Mutating a minibinder against ribosome-binding factor A

The target is ribosome-binding factor A from the Terrabacteria group, possibly a single domain of it.

Target sequence: MPKYKIKRIASDIERYLCDIIINEANDEILKSITITGCDLTNDLSYCKVYFTSLLEMDKKSLEKELNEAAPFLRGKLSKMIEIRHTPELKFIYDESISYGEKIENIIENLNREG

Starting binder: NPISREKKVALYTQQMLMAQMLAKDHGIPELFTDEMKEELLALVPDMSDEEFRALMRKMKETLNEGMNQ

Here is the predicted structure of the unmutated complex.
């Protein structure tokens, strides 16, 4: 499979999963998730789904809960995706968003100038 | 790995929507004002990756402080 097609399918999966979470999630854990990226294998069978969470939960517990929900999300994804076989999903906590230097008052500074 | 301008906007938009939904469920529906959200949206594509990550963390911190009140 050409790399540009893999990238396009992965981008579509990312967008579809975001829509599913926004529109169909009813539990607090799924409601807390932001999808930060998807990495699809060349044979289209397997997709690593990177995420961050608004909840202050243990990241291993979050991964477990999301991966238990993966078949449900895959079922929803299968009705939107254009390829014949819907990839299996593996949710992986995105450590890169959790790290950053402190910018303590960016929101407050914007309001001060108001 | 660099975060594109378009990716920053998409991530911010999704996380802000989810934060608002979660805040409403926890009885704090005005945690982020419409004015603040729009001002941040205008700034987000031009933030450095470091500034963007700090904003995303600050949104999470603000929400959790509100929910723990």
């Amino acid at each position: 499979m050409p790399k540009y097609k893999i990238k396009r399918i992965a981008s579509d999966i990312e967008r579809y999963l975001c829509d599913i979470i926004i529109n169909e999630a009813n539990d607090e854990i799924l409601k807390s998730i932001t999808i930060t990226g998807c990495d699809l294998t060349n044979d289209l069978s397997y997709c690593k789904v990177y995420f961050t969470s608004l909840l202050e939960m243990d990241k291993k517990s979050l991964e477990k809960e999301l991966n238990e929900a993966a078949p449900f999300l895959r079922g929803k994804l299968s009705k939107m995706i254009e390829i014949r076989h819907t990839p299996e999903l593996k949710f992986i906590y995105d450590e890169s968003i959790s790290y950053g230097e402190k910018i303590e008052n960016i929101i407050e500074n914007l309001n001060r100038e108001g | 790995n660099p975060i594109s301008r378009e990716k920053k906007v998409a991530l911010y938009t999704q996380q802000m929507l989810m934060a608002q939904m979660l805040a409403k469920d926890h009885g704090i529906p005005e945690l982020f004002t419409d004015e603040m959200k729009e001002e941040l949206l205008a700034l987000v594509p031009d933030m450095s990756d470091e500034e963007f990550r700090a904003l995303m963390r600050k949104m999470k911190e603000t929400l959790n402080e509100g929910m723990n009140q």

All structures here are computed, and every verdict on binding is drawn from those predictions rather than from measurement.

Q: What does K60R, in the binder's third helix, do?

A: The modelled interaction stays about the same, and the starting design remains the incumbent. Like lysine, arginine hydrogen-bonds to the backbone of target Ser53 and rests against target Leu54. Either long, positive side chain seems able to fill this role.

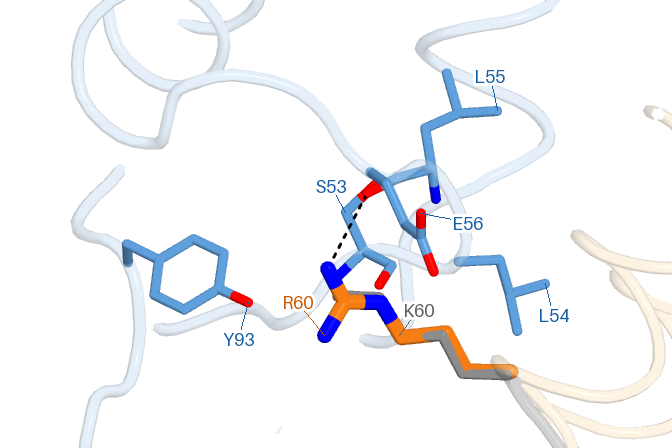
K60R near target Ser53 and Leu54, with the old side chain gray, the new one orange and target residues blue. The close-ups each come from a single predicted structure, whose polar contacts are dashed; only those that persist from model to model count as bonds in the text.

Q: How does L63A, a turn further along, fare?

A: It weakens the modelled interaction and is dropped. Binder Leu63 lies against Leu54 in a target loop, a hydrophobic contact that alanine is probably too short to keep. The variant cannot be placed reliably, so this remains an inference.

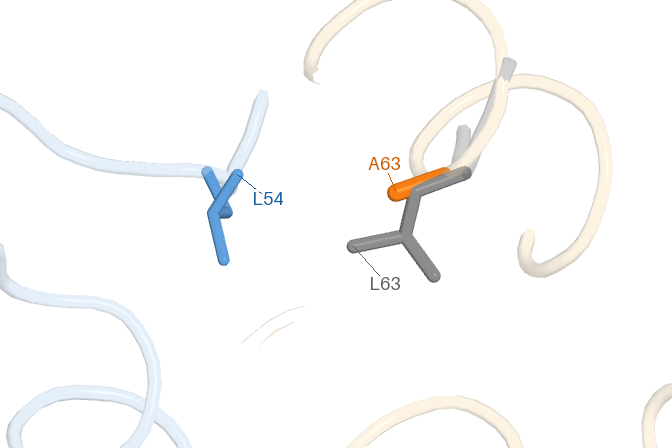
L63A laid onto the earlier pose, beside target Leu54.

Q: What follows from A10R in the first helix?

A: The modelled interaction gets much stronger, making this the incumbent. Alanine has no lasting contact here. Arginine lies along target Glu14, forms a salt bridge with it and hydrogen-bonds to the backbone of target Ile35. Binder Lys7 gives up its own bridge to Glu14, and binder Arg57 loses a hydrogen bond, but tying a target helix and strand together with one side chain apparently outweighs both.

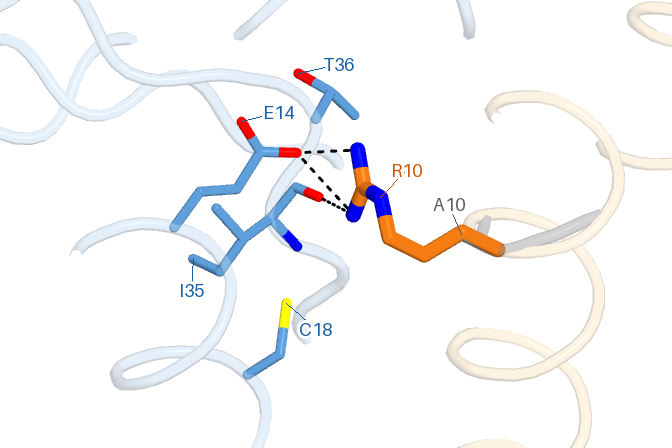
A10R with target Glu14, Cys18, Ile35 and Thr36.

Q: What about K58R with E61V, both in the third helix?

A: The modelled interaction hardly changes, so neither is kept. Binder Lys58 touches target Asn105 and Ile107, whereas arginine finds no regular partner, and binder Leu55 also loses Ile107. Position 61 makes no lasting contact either way. The lost contacts seem to contribute little.

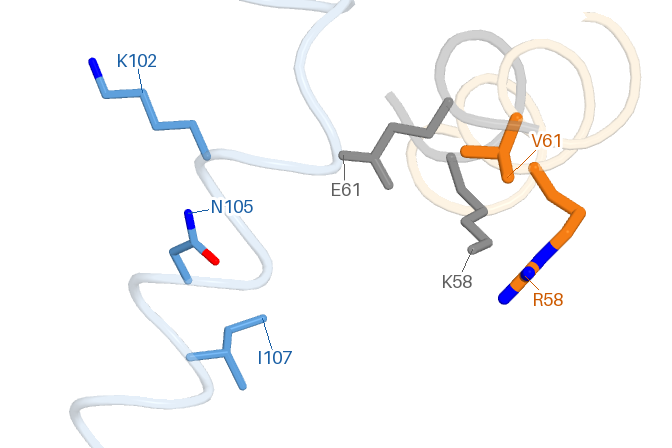
K58R and E61V with target Lys102, Asn105 and Ile107.

Q: Does E65K, near the binder's C-terminus, make a difference?

A: The modelled interaction gets weaker, and the incumbent stays. The mutation reverses a charge, but neither side chain holds on to the target, so the contacts offer no explanation.

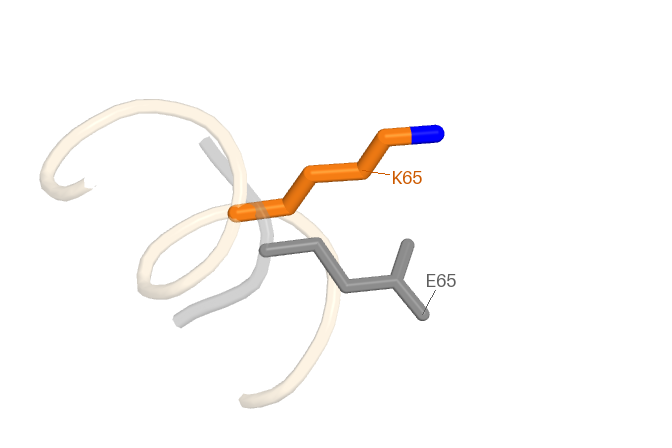
E65K, with no target residue close enough to draw.

Q: What if E65K comes with M16Y in the first helix?

A: The modelled interaction gets stronger, and both mutations enter the incumbent. Since E65K alone is unfavorable, the comparison points to Tyr16, at least alongside Lys65. Neither position engages the target, and binder Leu55 and Lys58 lose touch with target Ile107. An effect within the binder is possible, but the contacts leave the gain unexplained.

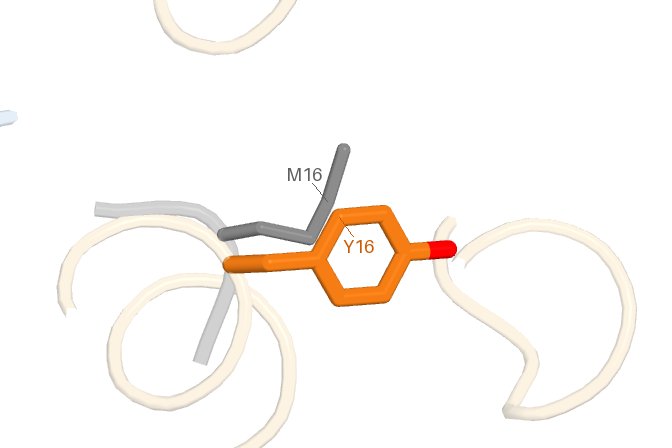
M16Y, with no target residue close enough to draw.

Q: How do Q14L and L63Y fare together?

A: The modelled interaction becomes far weaker, and the pair is discarded. In the incumbent, binder Gln14 sits against target Cys18 and Thr34 and hydrogen-bonds to the Ile35 backbone, which a leucine side chain cannot do. Tyrosine at 63 may also fit target Leu54 poorly. No dependable structure emerges, and either mutation could be responsible.

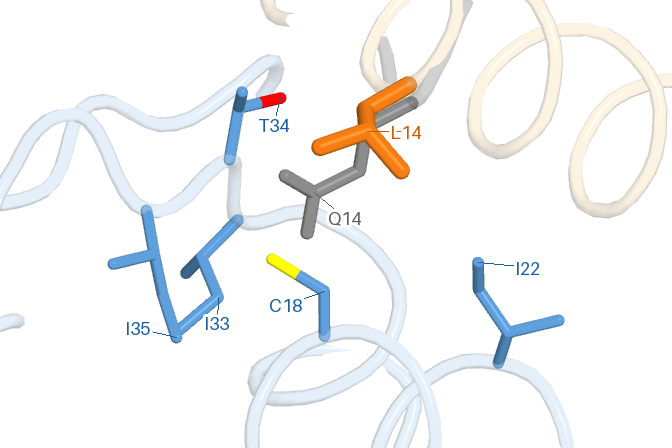
Q14L with target Cys18, Ile22, Thr34 and Ile35.

Q: What happens with K60L and N64K in the third helix?

A: They greatly weaken the modelled interaction and are not kept. Binder Lys60 and Asn64 hydrogen-bond to the backbones of target Ser53 and Leu54, respectively. Leucine has no side-chain donor, and lysine is longer than asparagine, so both bonds may be at risk. The variant's placement is too uncertain to check.

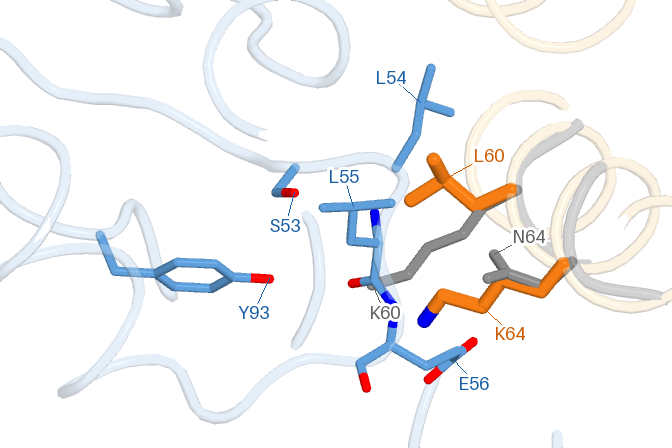
K60L and N64K laid onto the earlier pose, near target Ser53, Leu54 and Glu56.

Q: And M21E, in the first helix, with K60F?

A: The incumbent stays, as the modelled interaction gets much weaker. Binder Met21 leans on target Lys31. Glutamate could in principle pair with that lysine but offers less nonpolar surface, while phenylalanine at 60 cannot donate a hydrogen bond to target Ser53. Without a trustworthy structure, both explanations are tentative.

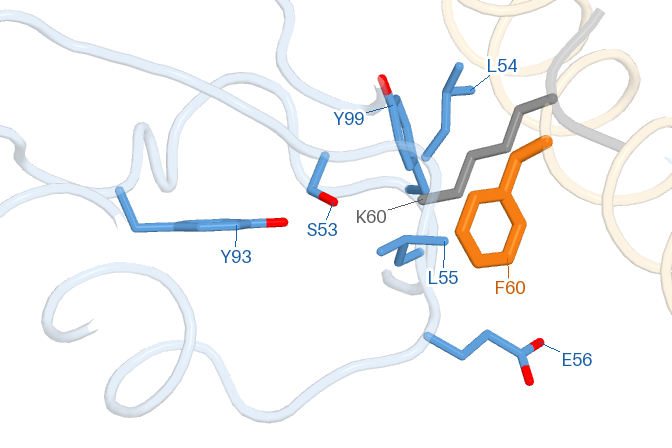
K60F with target Ser53, Leu54, Glu56 and Tyr99.

Q: What do R10Y and E61N do?

A: The modelled interaction weakens, and both are dropped. Tyrosine still lies against target Glu14 but lacks arginine's salt bridge and its hydrogen bond to target Ile35. Binder Lys7 resumes its bridge to Glu14, and Asn61 just grazes target Glu56. The losses at position 10 are the likelier cause, though the trial does not isolate them.

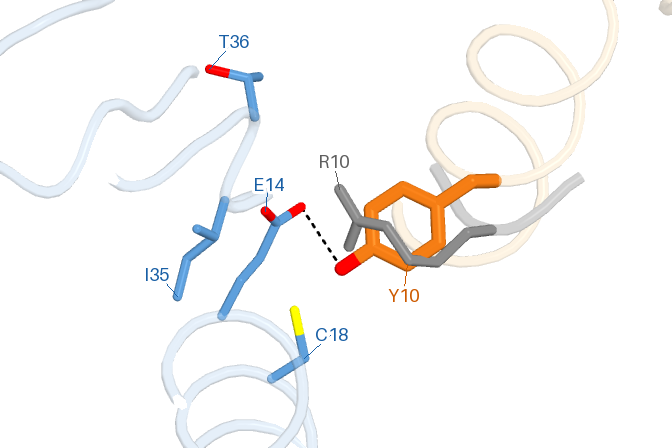
R10Y with target Glu14, Cys18, Ile35 and Thr36.

Q: How does N64K fare alongside E50N, also in the third helix?

A: The modelled interaction is weaker, so the incumbent stands. Lys64 keeps asparagine's contact with target Glu56 but loses the hydrogen bond to the Leu54 backbone, and forms no salt bridge in exchange. Asn50 only skims target Gly100 and Glu101. The short amide at 64 may suit this loop better, although E50N could share the blame.

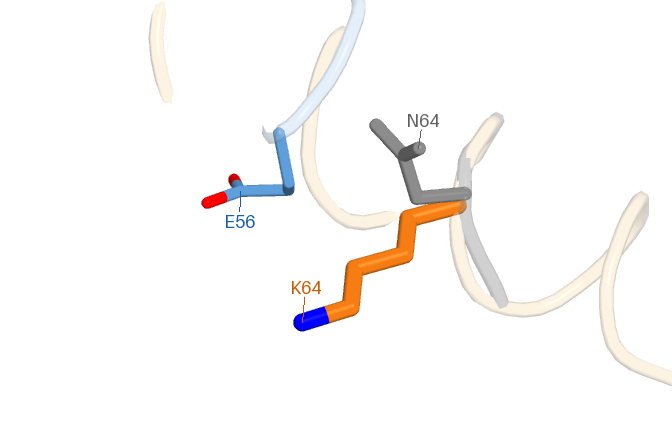
N64K beside target Glu56, with the old binder laid onto the new pose.

Q: What is the effect of K60T with L63D?

A: The modelled interaction weakens sharply, and neither is retained. Threonine is probably too short to reach the backbone of target Ser53, and aspartate would put a charge against hydrophobic Leu54. These are chemical expectations, since the prediction settles on no reliable arrangement.

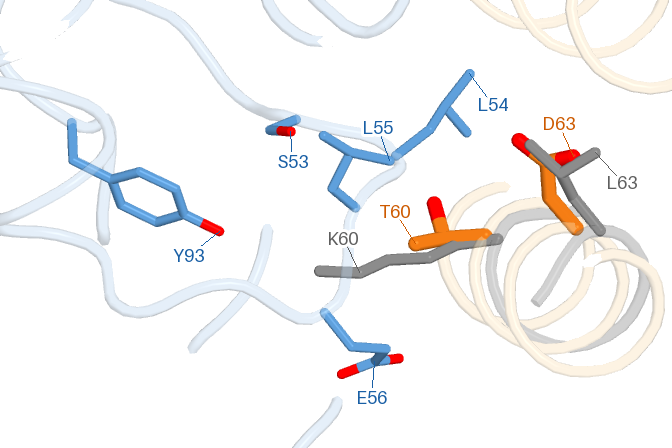
K60T and L63D laid onto the earlier pose, near target Ser53, Leu54 and Glu56.

Q: What comes of L17M in the first helix with K58E in the third?

A: They strengthen the modelled interaction and become part of the incumbent. Binder Leu17 only brushes target Ile22, while flexible methionine settles against it. Lys58 has no lasting contact by now, whereas glutamate hydrogen-bonds to the backbones of target Asn105 and Ile106 and lies against both and Ile107. A carboxylate can accept bonds from backbone NH groups, as lysine and arginine cannot. Either mutation, or both, may supply the gain.

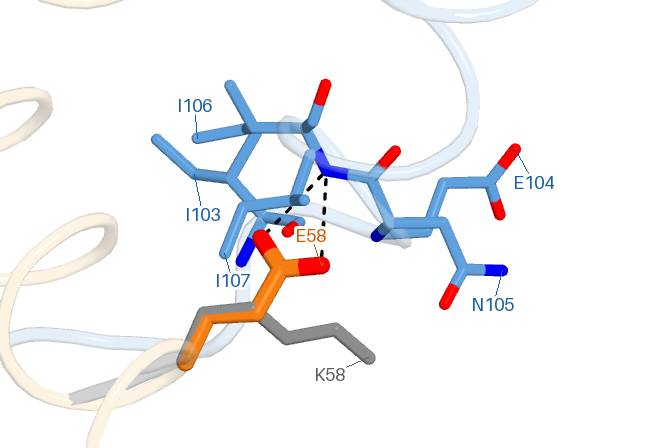
K58E with target Asn105, Ile106 and Ile107, the old binder laid onto the new pose.

Q: Does L43E, in the second helix, change anything?

A: It makes the modelled interaction weaker and is left behind. Leucine's light touch on target Leu110 disappears, and binder Arg10 no longer lies closely along target Glu14. A charge may be unwelcome near this hydrophobic spot, though so faint a contact explains little.

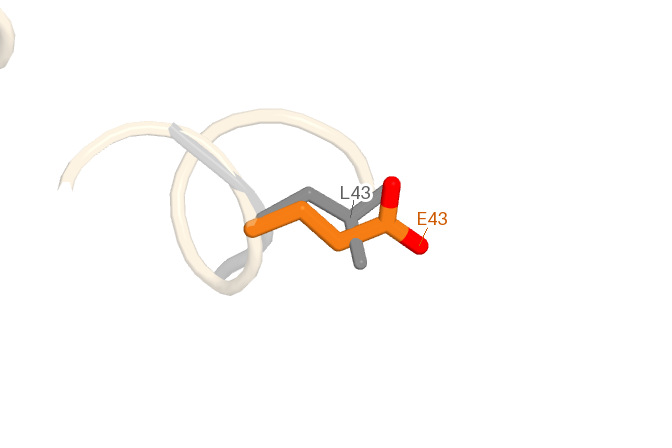
L43E, with the old binder laid onto the new pose and no target residue close enough to draw.

Q: What about L40I, in the same helix, with K60G?

A: The modelled interaction gets far weaker, and the incumbent is unchanged. Isoleucine preserves leucine's contact with target Leu110. Glycine, however, loses the bond to target Ser53 and the contact with Tyr99, and scarcely reaches Leu54. Binder Gln14, Met18 and Met21 also lose contacts. K60G is the likelier cause, since glycine both removes the side chain and tends to loosen helices.

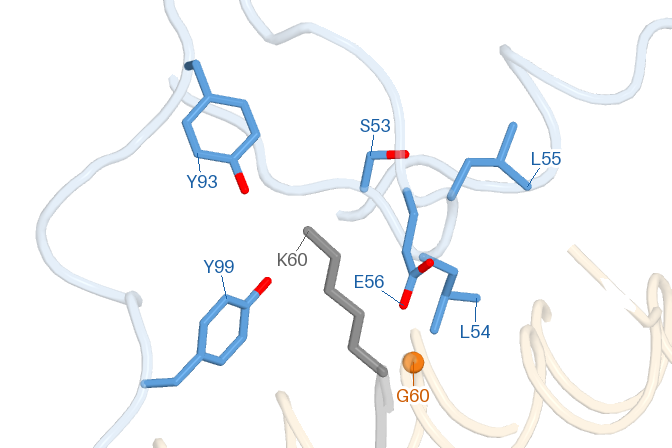
K60G with target Ser53, Leu54, Glu56 and Tyr99.

Q: How does I3L, in the binder's N-terminal loop, fare?

A: The modelled interaction is essentially unchanged, and Ile3 stays. Both hydrophobic side chains merely graze target Ile97. Binder Lys7 regains its salt bridge with target Glu14, to no evident benefit.

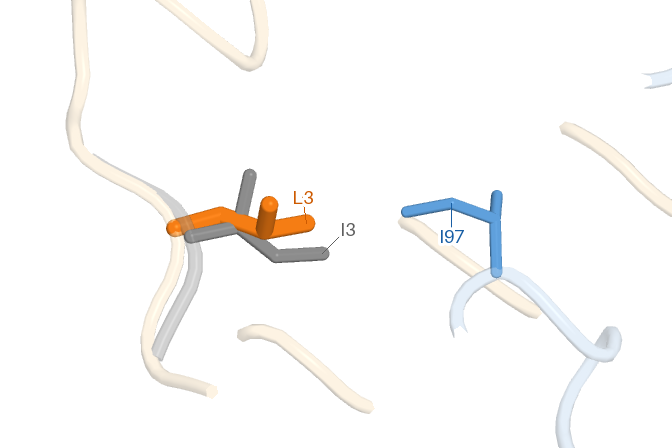
I3L beside target Ile97.

Q: What do R10K and R53Q do together?

A: The modelled interaction gets weaker, so both arginines are retained. Lys10 keeps the salt bridge to target Glu14 but loses the close fit against it and the bond to Ile35, which binder Gln14 also stops bonding to. Gln53 trades contact with target Tyr99 for Ile97 and a hydrogen bond to the Ser96 backbone. Charge alone may be insufficient at 10, but R53Q could also contribute.

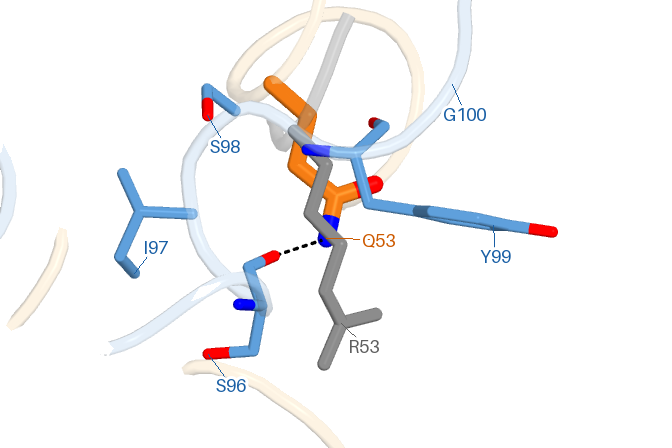
R53Q with target Ser96, Ile97 and Tyr99.

Q: What happens with M18F in the first helix?

A: The modelled interaction is much weaker, and the mutation is dropped. Binder Met18 nestles among target Ile21, Ile22 and Lys31. A rigid ring may not fit where a flexible chain does, though the variant yields no reliable structure to confirm this.

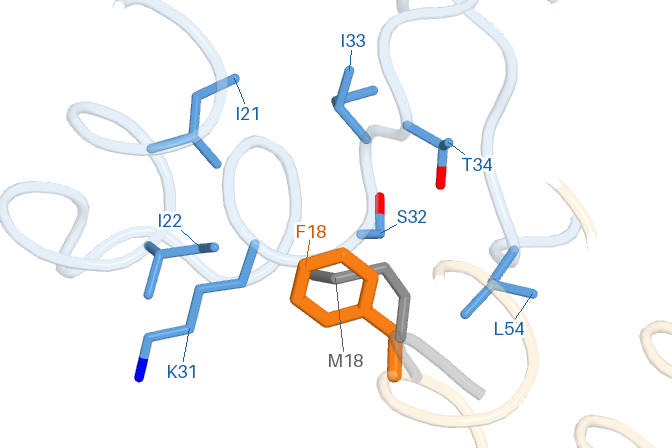
M18F with target Ile21, Ile22 and Lys31.

The best design carries A10R, M16Y, L17M, K58E and E65K. Its interface is confidently predicted, and its modelled interaction is far stronger than the starting design's.

Final binder: NPISREKKVRLYTQQYMMAQMLAKDHGIPELFTDEMKEELLALVPDMSDEEFRALMREMKETLNKGMNQ

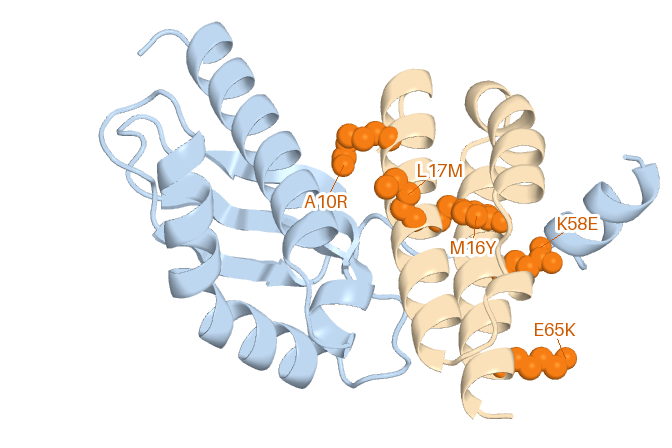
The final complex, with the target pale blue, the binder pale orange and side chains that differ from the start as orange spheres.

On the binder's first helix, the predictions favor arginine at 10, reaching both target Glu14 and the Ile35 backbone, with Gln14 bonding to the same strand residue. Flexible methionines at 17 and 18 suit the hydrophobic patch around target Ile22, while Met21 and Asp25 meet target Lys31. Tyr16 is favored for reasons the contacts do not show.

On the third helix, they favor a long, positive hydrogen-bond donor at 60 for target Ser53, leucine at 63 against Leu54, and asparagine at 64 for the Leu54 backbone. Glutamate at 58 suits the backbone of target Asn105 and Ile106, although it arrives only together with Met17.

The predictions argue against an aromatic ring at 18, alanine at 63 and glutamate at 43. Every variant lacking lysine or arginine at 60 fares far worse, and variants replacing Arg10, Gln14 or Asn64 also lose ground, though each carries a second mutation. Overall, the models favor side chains that reach the target's exposed backbone, supported by well-fitted hydrophobic neighbors.